Target, a DUF2187 domain-containing protein from Abiotrophia (possibly a single domain of it): MSYIQTMHPIGSMVIIYTIDNMRIVGQVMGYNEVDGKVEGINLKFNNTGETWEIKMSEISSVLADSVQ

Starting binder, an antibody Fv: VH: EVQLQQSGPELVKPGASVKISCKASGYTFTSASINWVKQSHGKNLEWIGLIVPKTDLTRYNQKFKGKATLTVDKSSRTAYMELLSLTSEDSAVYYCARLTHTEHFESVWGAGTTVTVSS VL: DIQMTQTTSSLSASLGDRVTISCRASQDIDDNLHWYQQKPDGTVNLLIFYADDLESGVPSRFSGSGSGTDYSLTISNLEQEDIATYFCQQYQFRRMTFGGGTKLEIK

The two are predicted to dock like this:
Amino acid sequence: MSYIQTMHPIGSMVIIYTIDNMRIVGQVMGYNEVDGKVEGINLKFNNTGETWEIKMSEISSVLADSVQ
Amino acid sequence: EVQLQQSGPELVKPGASVKISCKASGYTFTSASINWVKQSHGKNLEWIGLIVPKTDLTRYNQKFKGKATLTVDKSSRTAYMELLSLTSEDSAVYYCARLTHTEHFESVWGAGTTVTVSS
Amino acid sequence: DIQMTQTTSSLSASLGDRVTISCRASQDIDDNLHWYQQKPDGTVNLLIFYADDLESGVPSRFSGSGSGTDYSLTISNLEQEDIATYFCQQYQFRRMTFGGGTKLEIK
Repeated sequence: MSYIQTMHPIGSMVIIYTIDNMRIVGQVMGYNEVDGKVEGINLKFNNTGETWEIKMSEISSVLADSVQ
Repeated sequence: EVQLQQSGPELVKPGASVKISCKASGYTFTSASINWVKQSHGKNLEWIGLIVPKTDLTRYNQKFKGKATLTVDKSSRTAYMELLSLTSEDSAVYYCARLTHTEHFESVWGAGTTVTVSS
Repeated sequence: DIQMTQTTSSLSASLGDRVTISCRASQDIDDNLHWYQQKPDGTVNLLIFYADDLESGVPSRFSGSGSGTDYSLTISNLEQEDIATYFCQQYQFRRMTFGGGTKLEIK
């Protein structure tokens, strides 16, 4: 299990910052793995409820979403 | 101090192409994206697209696909936008802007490049 | 595409006034809303990011509020230097859009 799956398990709320300046708040629905390597995160957008795959190559950072 | 220095004004004929430069300083060039924005008649802002220098990832507003091409030269820390097949509708001020992708959002704009297409 | 609507295209006010500029998104943008000031000479400066966070060096008389689809920029104690056009901007779903702008003039 990769570091990102350990820190952000399925069902957790996260904030993802992408390299093209998107800030996405959503729920981790799953991870797409190829040969044991995480290639993407399936994220359910908080605002629309739509689930998108966010490629690991496009992610700048992933933070736990703490309600503040 | 983050600065974006844009190339000077362009007066061009219809059908020609133009290449506008945006030279970055005061930050690590590969740590942010460069966005391009068109302003028509001193009012409306339209996003043209972006390029991420670290990966050469580009994203375009569909309206500008085939019109604009975004590139970077990392060694000179310069972003470029080429506009093709110019018409009078392309006459505008074009801005480059450095946007960060962290929880402290930053957006620094160049001074703009005026492109005038005249017959 | 997410449309950003600033229904007030121009606004006239007096020095010392408080004004509020509105921006509405066609769908929920989850506080991914930024406010810019464009001075008459064309200079563009970020004022507010993520709906209500004040950019460093921006006077505290500027503030942002709102959530979901409805956002506002408030300028208190208007000064001469606040003569500008104000734009909202969002970036969601790999498509960036701007509001039409609100030009602020001082009587």

Heavy-chain residues carry the prefix H:, light-chain residues L: and target residues none, with numbering sequential along each chain. All structures and outcomes are computed predictions for the interface, not measurements.

The site spans the target's Y17–V25 strands and their connecting loop, the F45–T48 segment, and W52, E58, S60 and L63. In the starting model, the heavy chain surrounds the I19–N21 turn, while the light chain reaches from D20 across R23 to N47 and W52. Each mutant is compared with its parent, the best design up to that point.

## H:H101G + L:D30E

The H:H101G + L:D30E mutant is predicted to be a stronger binder than the parent. In CDR-H3, H:H101 lies against T18, I19 and N21 and hydrogen-bonds to S60, whereas glycine only grazes Y17 and N21. In CDR-L1, L:E30 keeps the backbone hydrogen bond to R23 and the contact with N47, leaves V25, and both touches and hydrogen-bonds to N46.

Glycine may relieve crowding, and glutamate's extra methylene may help it reach N46, but this pairing cannot separate their contributions. Both mutations are carried forward.

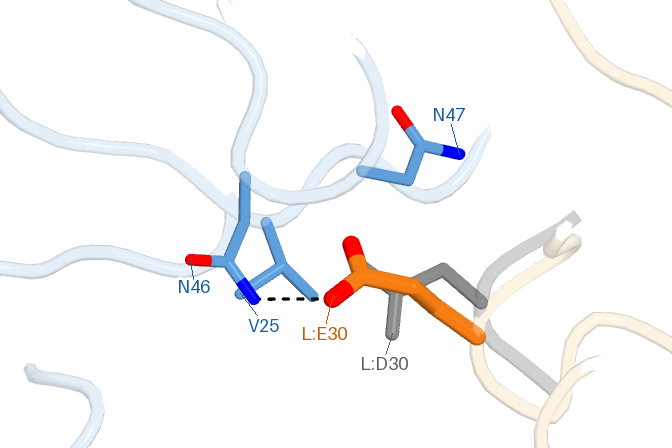
L:D30E beside V25, N46 and N47, with the old side chain in gray, the new one in orange and target residues in blue. The close-ups each come from a single predicted structure, whose polar contacts are dashed; the text follows the consensus of the predictions, so the two can differ.

## L:N32Y

In the model, L:N32Y performs far worse than the parent. L:N32, in CDR-L1, rests against R23 and hydrogen-bonds to its backbone, while tyrosine hardly meets that residue. The antibody repositions, gaining some heavy-chain contacts but losing the H:S33 hydrogen bond to N21 and the contacts of H:L50 with D20 and H:L57 with I19. A compact amide probably fits against the target backbone where a large ring cannot.

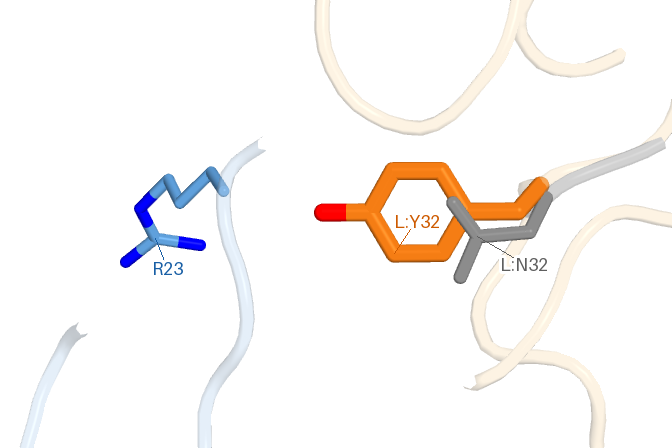
L:N32Y beside R23, with the old binder superimposed on the new pose.

## L:E30N

The L:E30N mutant is expected to bind less tightly than the parent. Asparagine preserves the hydrogen bonds to R23 and N46, but its packing moves from N46 and N47 to V25 and N47, as with the original aspartate. A hydrogen bond to N46 thus appears insufficient. Glutamate's length, perhaps aided by its charge near R23, may be what matters.

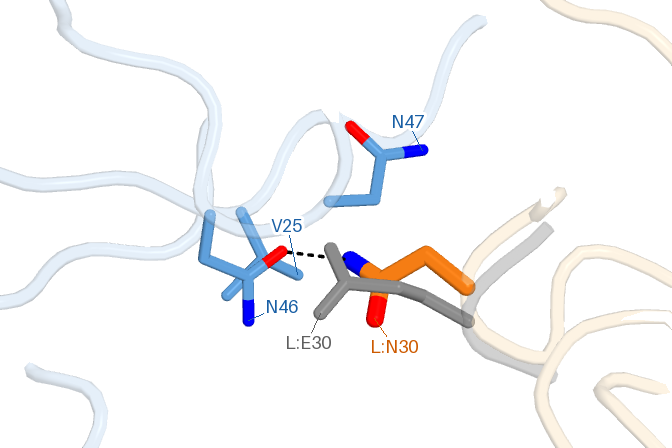
L:E30N beside V25, N46 and N47.

## L:F93P

With L:F93P, the computed interaction is strongly disfavored. L:F93, in CDR-L3, sits against F45, T48 and W52, a largely nonpolar patch well suited to a phenyl ring. Proline touches I24 instead. L:Y91 also loses its hydrogen bond and packing with D20, and H:E103 leaves Y17, although L:R94 gains a salt bridge to D20. Proline probably both uncovers the patch and distorts the loop.

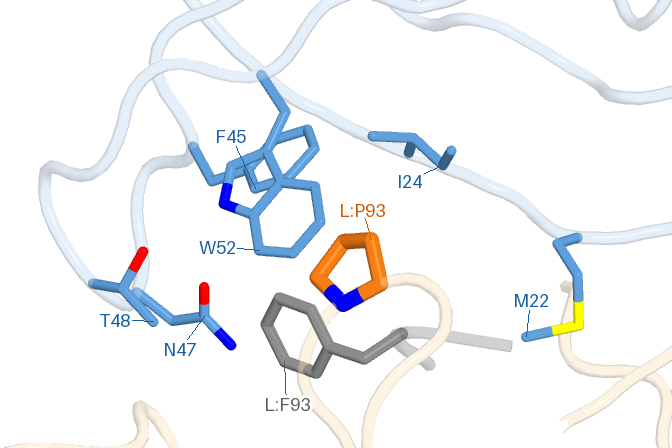
L:F93P among M22, I24, F45, N47, T48 and W52.

## L:R94I

L:R94I severely weakens predicted binding relative to the parent. This CDR-L3 arginine lies along M22 and W52 and forms a salt bridge with E58. Isoleucine retains only W52. The antibody settles differently, with H:L57 moving from I19 to K55 and E58, H:S33 losing N21 and H:L50 losing D20. Arginine seems to fit because it offers an aliphatic stem to the nonpolar residues and a positive tip to the acid.

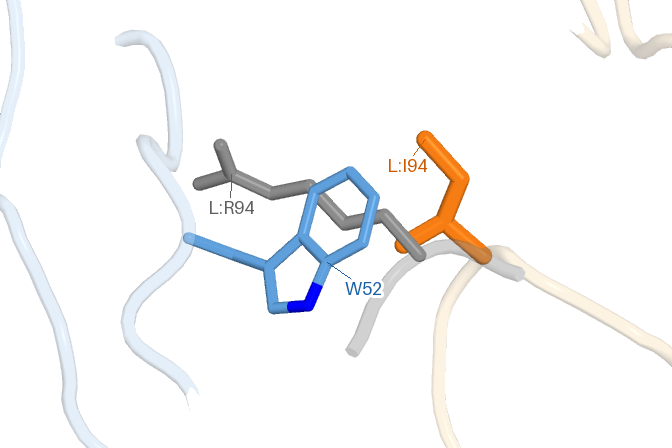
L:R94I beside W52, with the old binder superimposed on the new pose.

## L:E30L + L:F93L

The L:E30L + L:F93L mutant is a weaker predicted binder than the parent. L:L30 keeps the backbone bond to R23 and touches V25 and N47, but its side chain cannot hydrogen-bond and it loses N46. L:L93 holds F45 and W52 but not T48, and L:Q92 loses its hydrogen bond to N47. A weakened polar network around N46 and N47 is a plausible cause, though this mutant alone cannot assign the loss to either mutation.

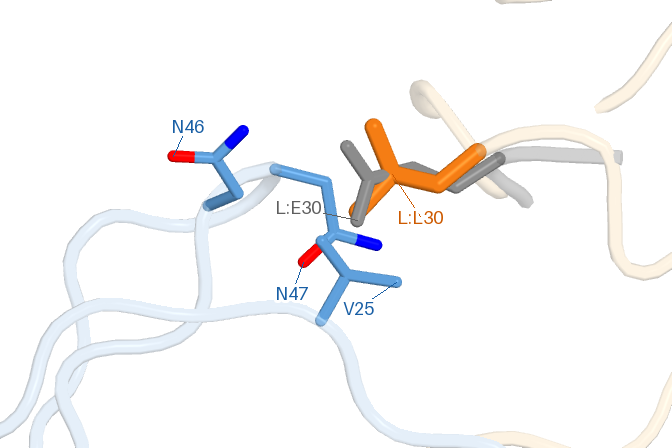
L:E30L beside V25, N46 and N47.

## H:L99E + H:T102L

Against the target, H:L99E + H:T102L is computed to perform worse than the parent. Both positions lie in CDR-H3. H:L99 skims N21, and glutamate makes a similarly faint contact with M22. Leucine at H:102 extends threonine's Y17 contact to N21 and M22.

The binding geometry changes, however. H:S33 switches its hydrogen bond from N21 to D20, and H:L50 and H:L57 lose their hold on the turn. Added bulk or a new negative charge near D20 could be responsible, and the two are not separated.

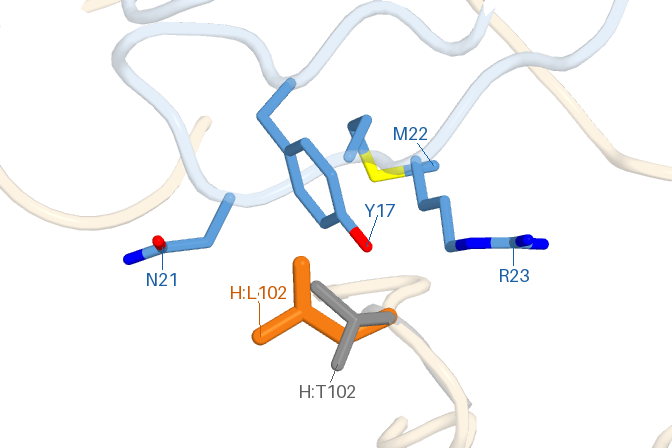
H:T102L beside Y17, N21, M22 and R23, with the old binder superimposed on the new pose.

## L:F93L

The L:F93L mutant is predicted to bind about as tightly as the parent, and is not carried forward. Leucine covers F45, T48 and W52 just as phenylalanine does, suggesting that the patch needs hydrophobic bulk but not necessarily an aromatic ring. This also points to L:E30L as the likelier source of the loss in L:E30L + L:F93L.

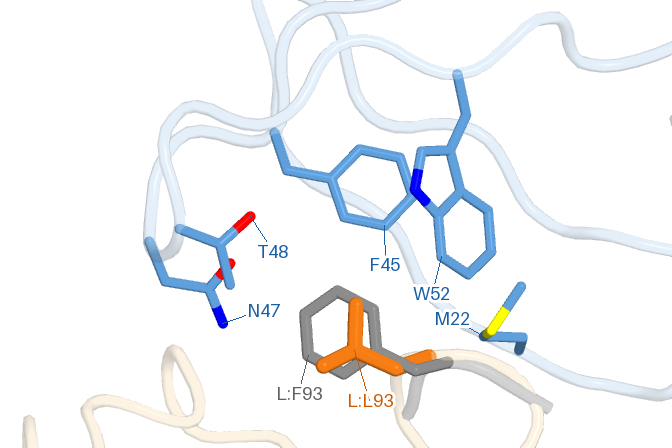
L:F93L among M22, F45, N47, T48 and W52.

## L:Y91R

Under L:Y91R, the modelled interaction is disfavored. L:Y91, in CDR-L3, hydrogen-bonds to D20 and lies across D20, N21 and M22. Arginine contacts only M22 and does not pair with D20, despite its complementary charge. Nearby, L:F93 trades T48 for I24, while L:N32 loses packing with R23 and L:R94 with M22. The flexible side chain apparently cannot reproduce tyrosine's flat surface and well-placed donor.

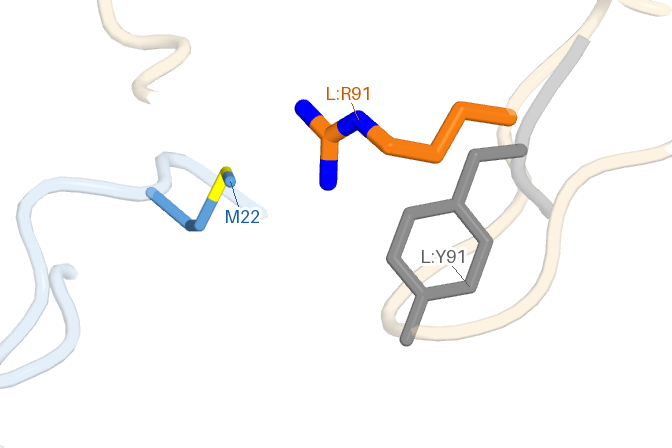
L:Y91R beside M22, with the old binder superimposed on the new pose.

## L:Y91F

L:Y91F sharply reduces predicted binding compared with the parent. The ring stays against D20 and N21, but the hydrogen bond to D20 and the M22 contact disappear. Elsewhere, H:L99 gains packing with N21 and L:E30 loses it with N46. Since only a hydroxyl is removed, its bond to D20 is probably important. The contacts do not explain why phenylalanine costs more than arginine, which also lacks that bond.

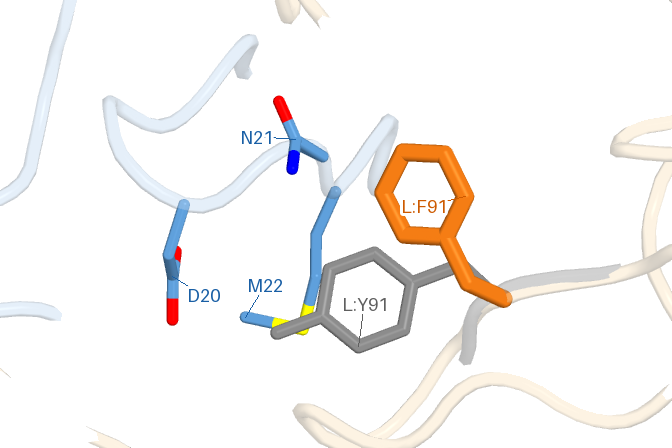
L:Y91F beside D20, N21 and M22.

## L:E30D + L:F93P

The L:E30D + L:F93P mutant is predicted to be a weaker binder than the parent. L:D30 hydrogen-bonds to N46 but loses the backbone bond to R23 and the packing with N46 and N47. L:P93 exchanges the F45, T48 and W52 patch for M22 and I24. L:Y91 again lets go of D20, and L:R94 leaves M22, consistent with proline disturbing CDR-L3. The drop is smaller than for L:F93P alone, for reasons the contacts leave unclear.

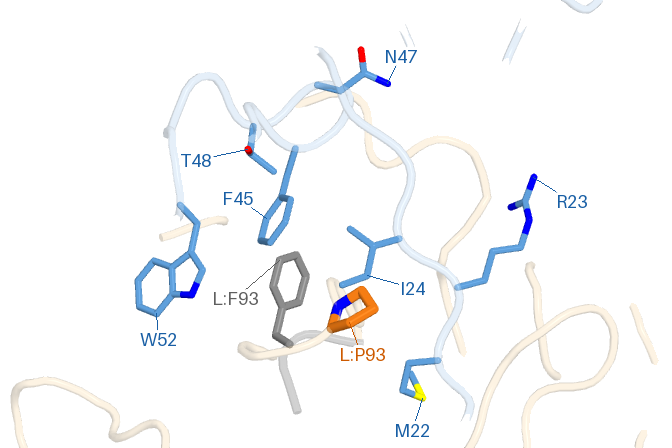
L:F93P among M22, R23, I24, F45, N47, T48 and W52.

## H:S33N + L:F93S

In the predictions, H:S33N + L:F93S performs far worse than the parent. The mutant cannot be placed reliably on the target, so its contacts are unknown. In the parent, H:S33 of CDR-H1 hydrogen-bonds to N21 and L:F93 covers the nonpolar patch. Serine is probably too small and polar for that patch, and asparagine may crowd N21, but neither effect is isolated.

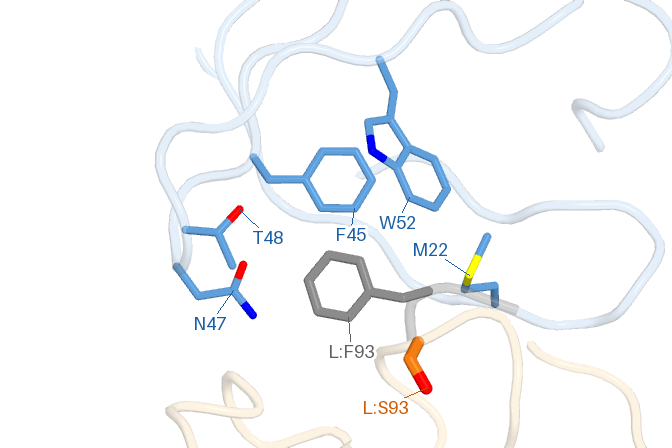
L:F93S among M22, F45, N47, T48 and W52, with the mutant superimposed on the parent's pose.

## H:L99H

The H:L99H mutant is expected to bind more tightly than the parent. Leucine at this CDR-H3 position only brushes N21, whereas histidine rests against it. A flat, polar imidazole plausibly suits the asparagine amide better than a branched hydrocarbon does, although the modelled gain is in packing, with no hydrogen bond from the ring. H:L99H is carried forward, joining H:H101G and L:D30E in the parent.

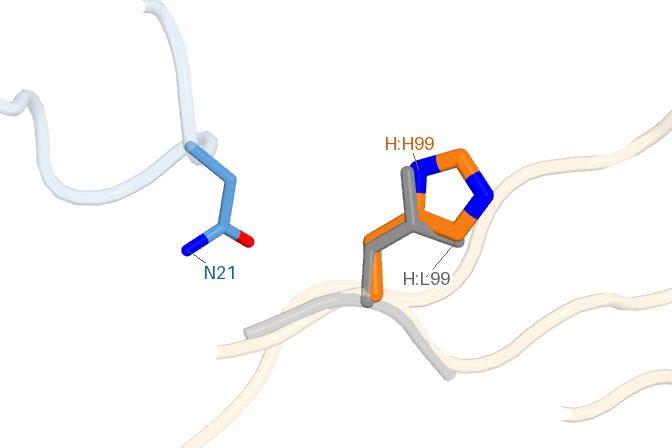
H:L99H beside N21.

## L:I29Y

With L:I29Y, the predicted interaction is less favorable than the parent's. Isoleucine and tyrosine both make only marginal contact with N47, so the contacts do not account for the loss. This position commonly supports CDR-L1 from within, and a larger ring might unsettle the loop.

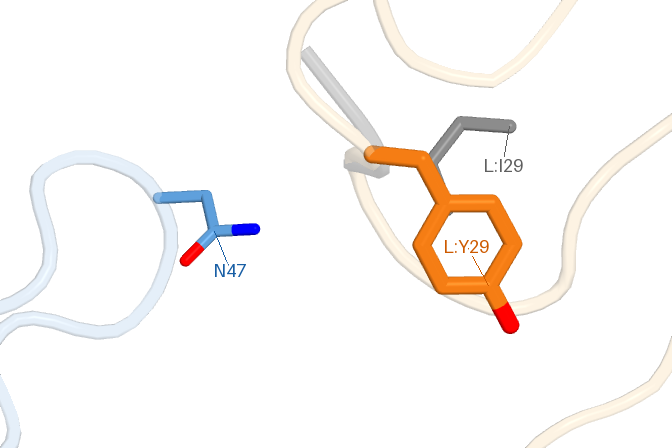
L:I29Y beside N47.

## L:Y91E + L:R94A

L:Y91E + L:R94A greatly weakens predicted binding relative to the parent, and no dependable complex emerges. Glutamate replaces the hydrogen-bond donor to D20 with a like charge. Alanine removes the side chain that spans M22 and W52 and pairs with E58. Either could be damaging, as single mutations at both positions suggest, but their shares here are unknown.

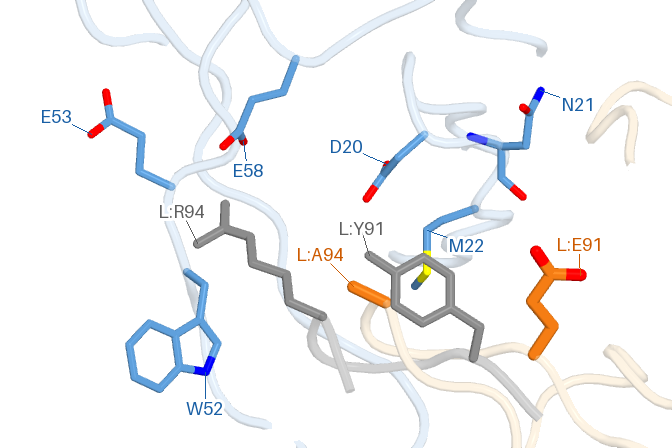
L:Y91E + L:R94A with D20, N21, M22, W52, E53 and E58.

## Best design and target preferences

The best design carries H:L99H + H:H101G + L:D30E. It is predicted to bind better than the starting antibody, and its interface is modelled with confidence.

Final sequence: VH: EVQLQQSGPELVKPGASVKISCKASGYTFTSASINWVKQSHGKNLEWIGLIVPKTDLTRYNQKFKGKATLTVDKSSRTAYMELLSLTSEDSAVYYCARHTGTEHFESVWGAGTTVTVSS VL: DIQMTQTTSSLSASLGDRVTISCRASQDIEDNLHWYQQKPDGTVNLLIFYADDLESGVPSRFSGSGSGTDYSLTISNLEQEDIATYFCQQYQFRRMTFGGGTKLEIK

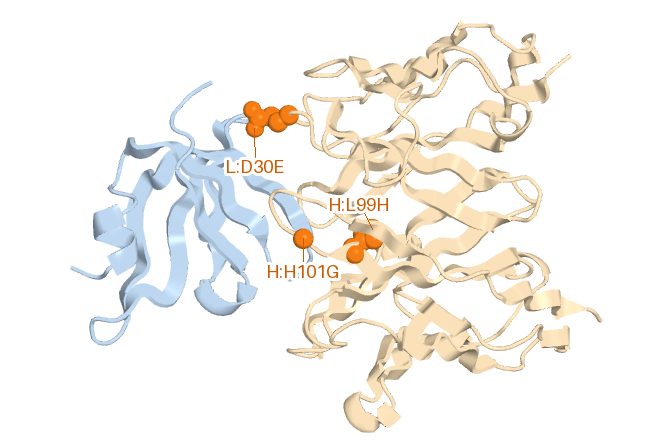
The final complex, with the target in pale blue, the binder in pale orange and side chains that differ from the start as orange spheres.

The predictions favor a binder anchored by CDR-L3: tyrosine at L:91 to hydrogen-bond to D20, phenylalanine or leucine at L:93 to cover F45, T48 and W52, and arginine at L:94 to cross M22 and W52 and pair with E58. In CDR-L1, they favor a compact amide at L:32 against R23 and glutamate at L:30 reaching N46 and N47.

On the heavy chain, they favor histidine at H:99 against N21. Glycine at H:101 bonds to N21 through its backbone in the final model, though its benefit is not isolated. The best design also keeps H:S33 on N21, H:L50, H:V52 and H:L57 around I19 and D20, and H:R59 paired with D20 and E58.

The predictions argue against removing the L:91 hydroxyl or the L:94 arginine, placing proline at L:93, introducing tyrosine at L:29 or L:32, and replacing L:E30 with a neutral residue. New contacts do not compensate in any mutant that loosens the heavy chain's grip on the I19–N21 turn.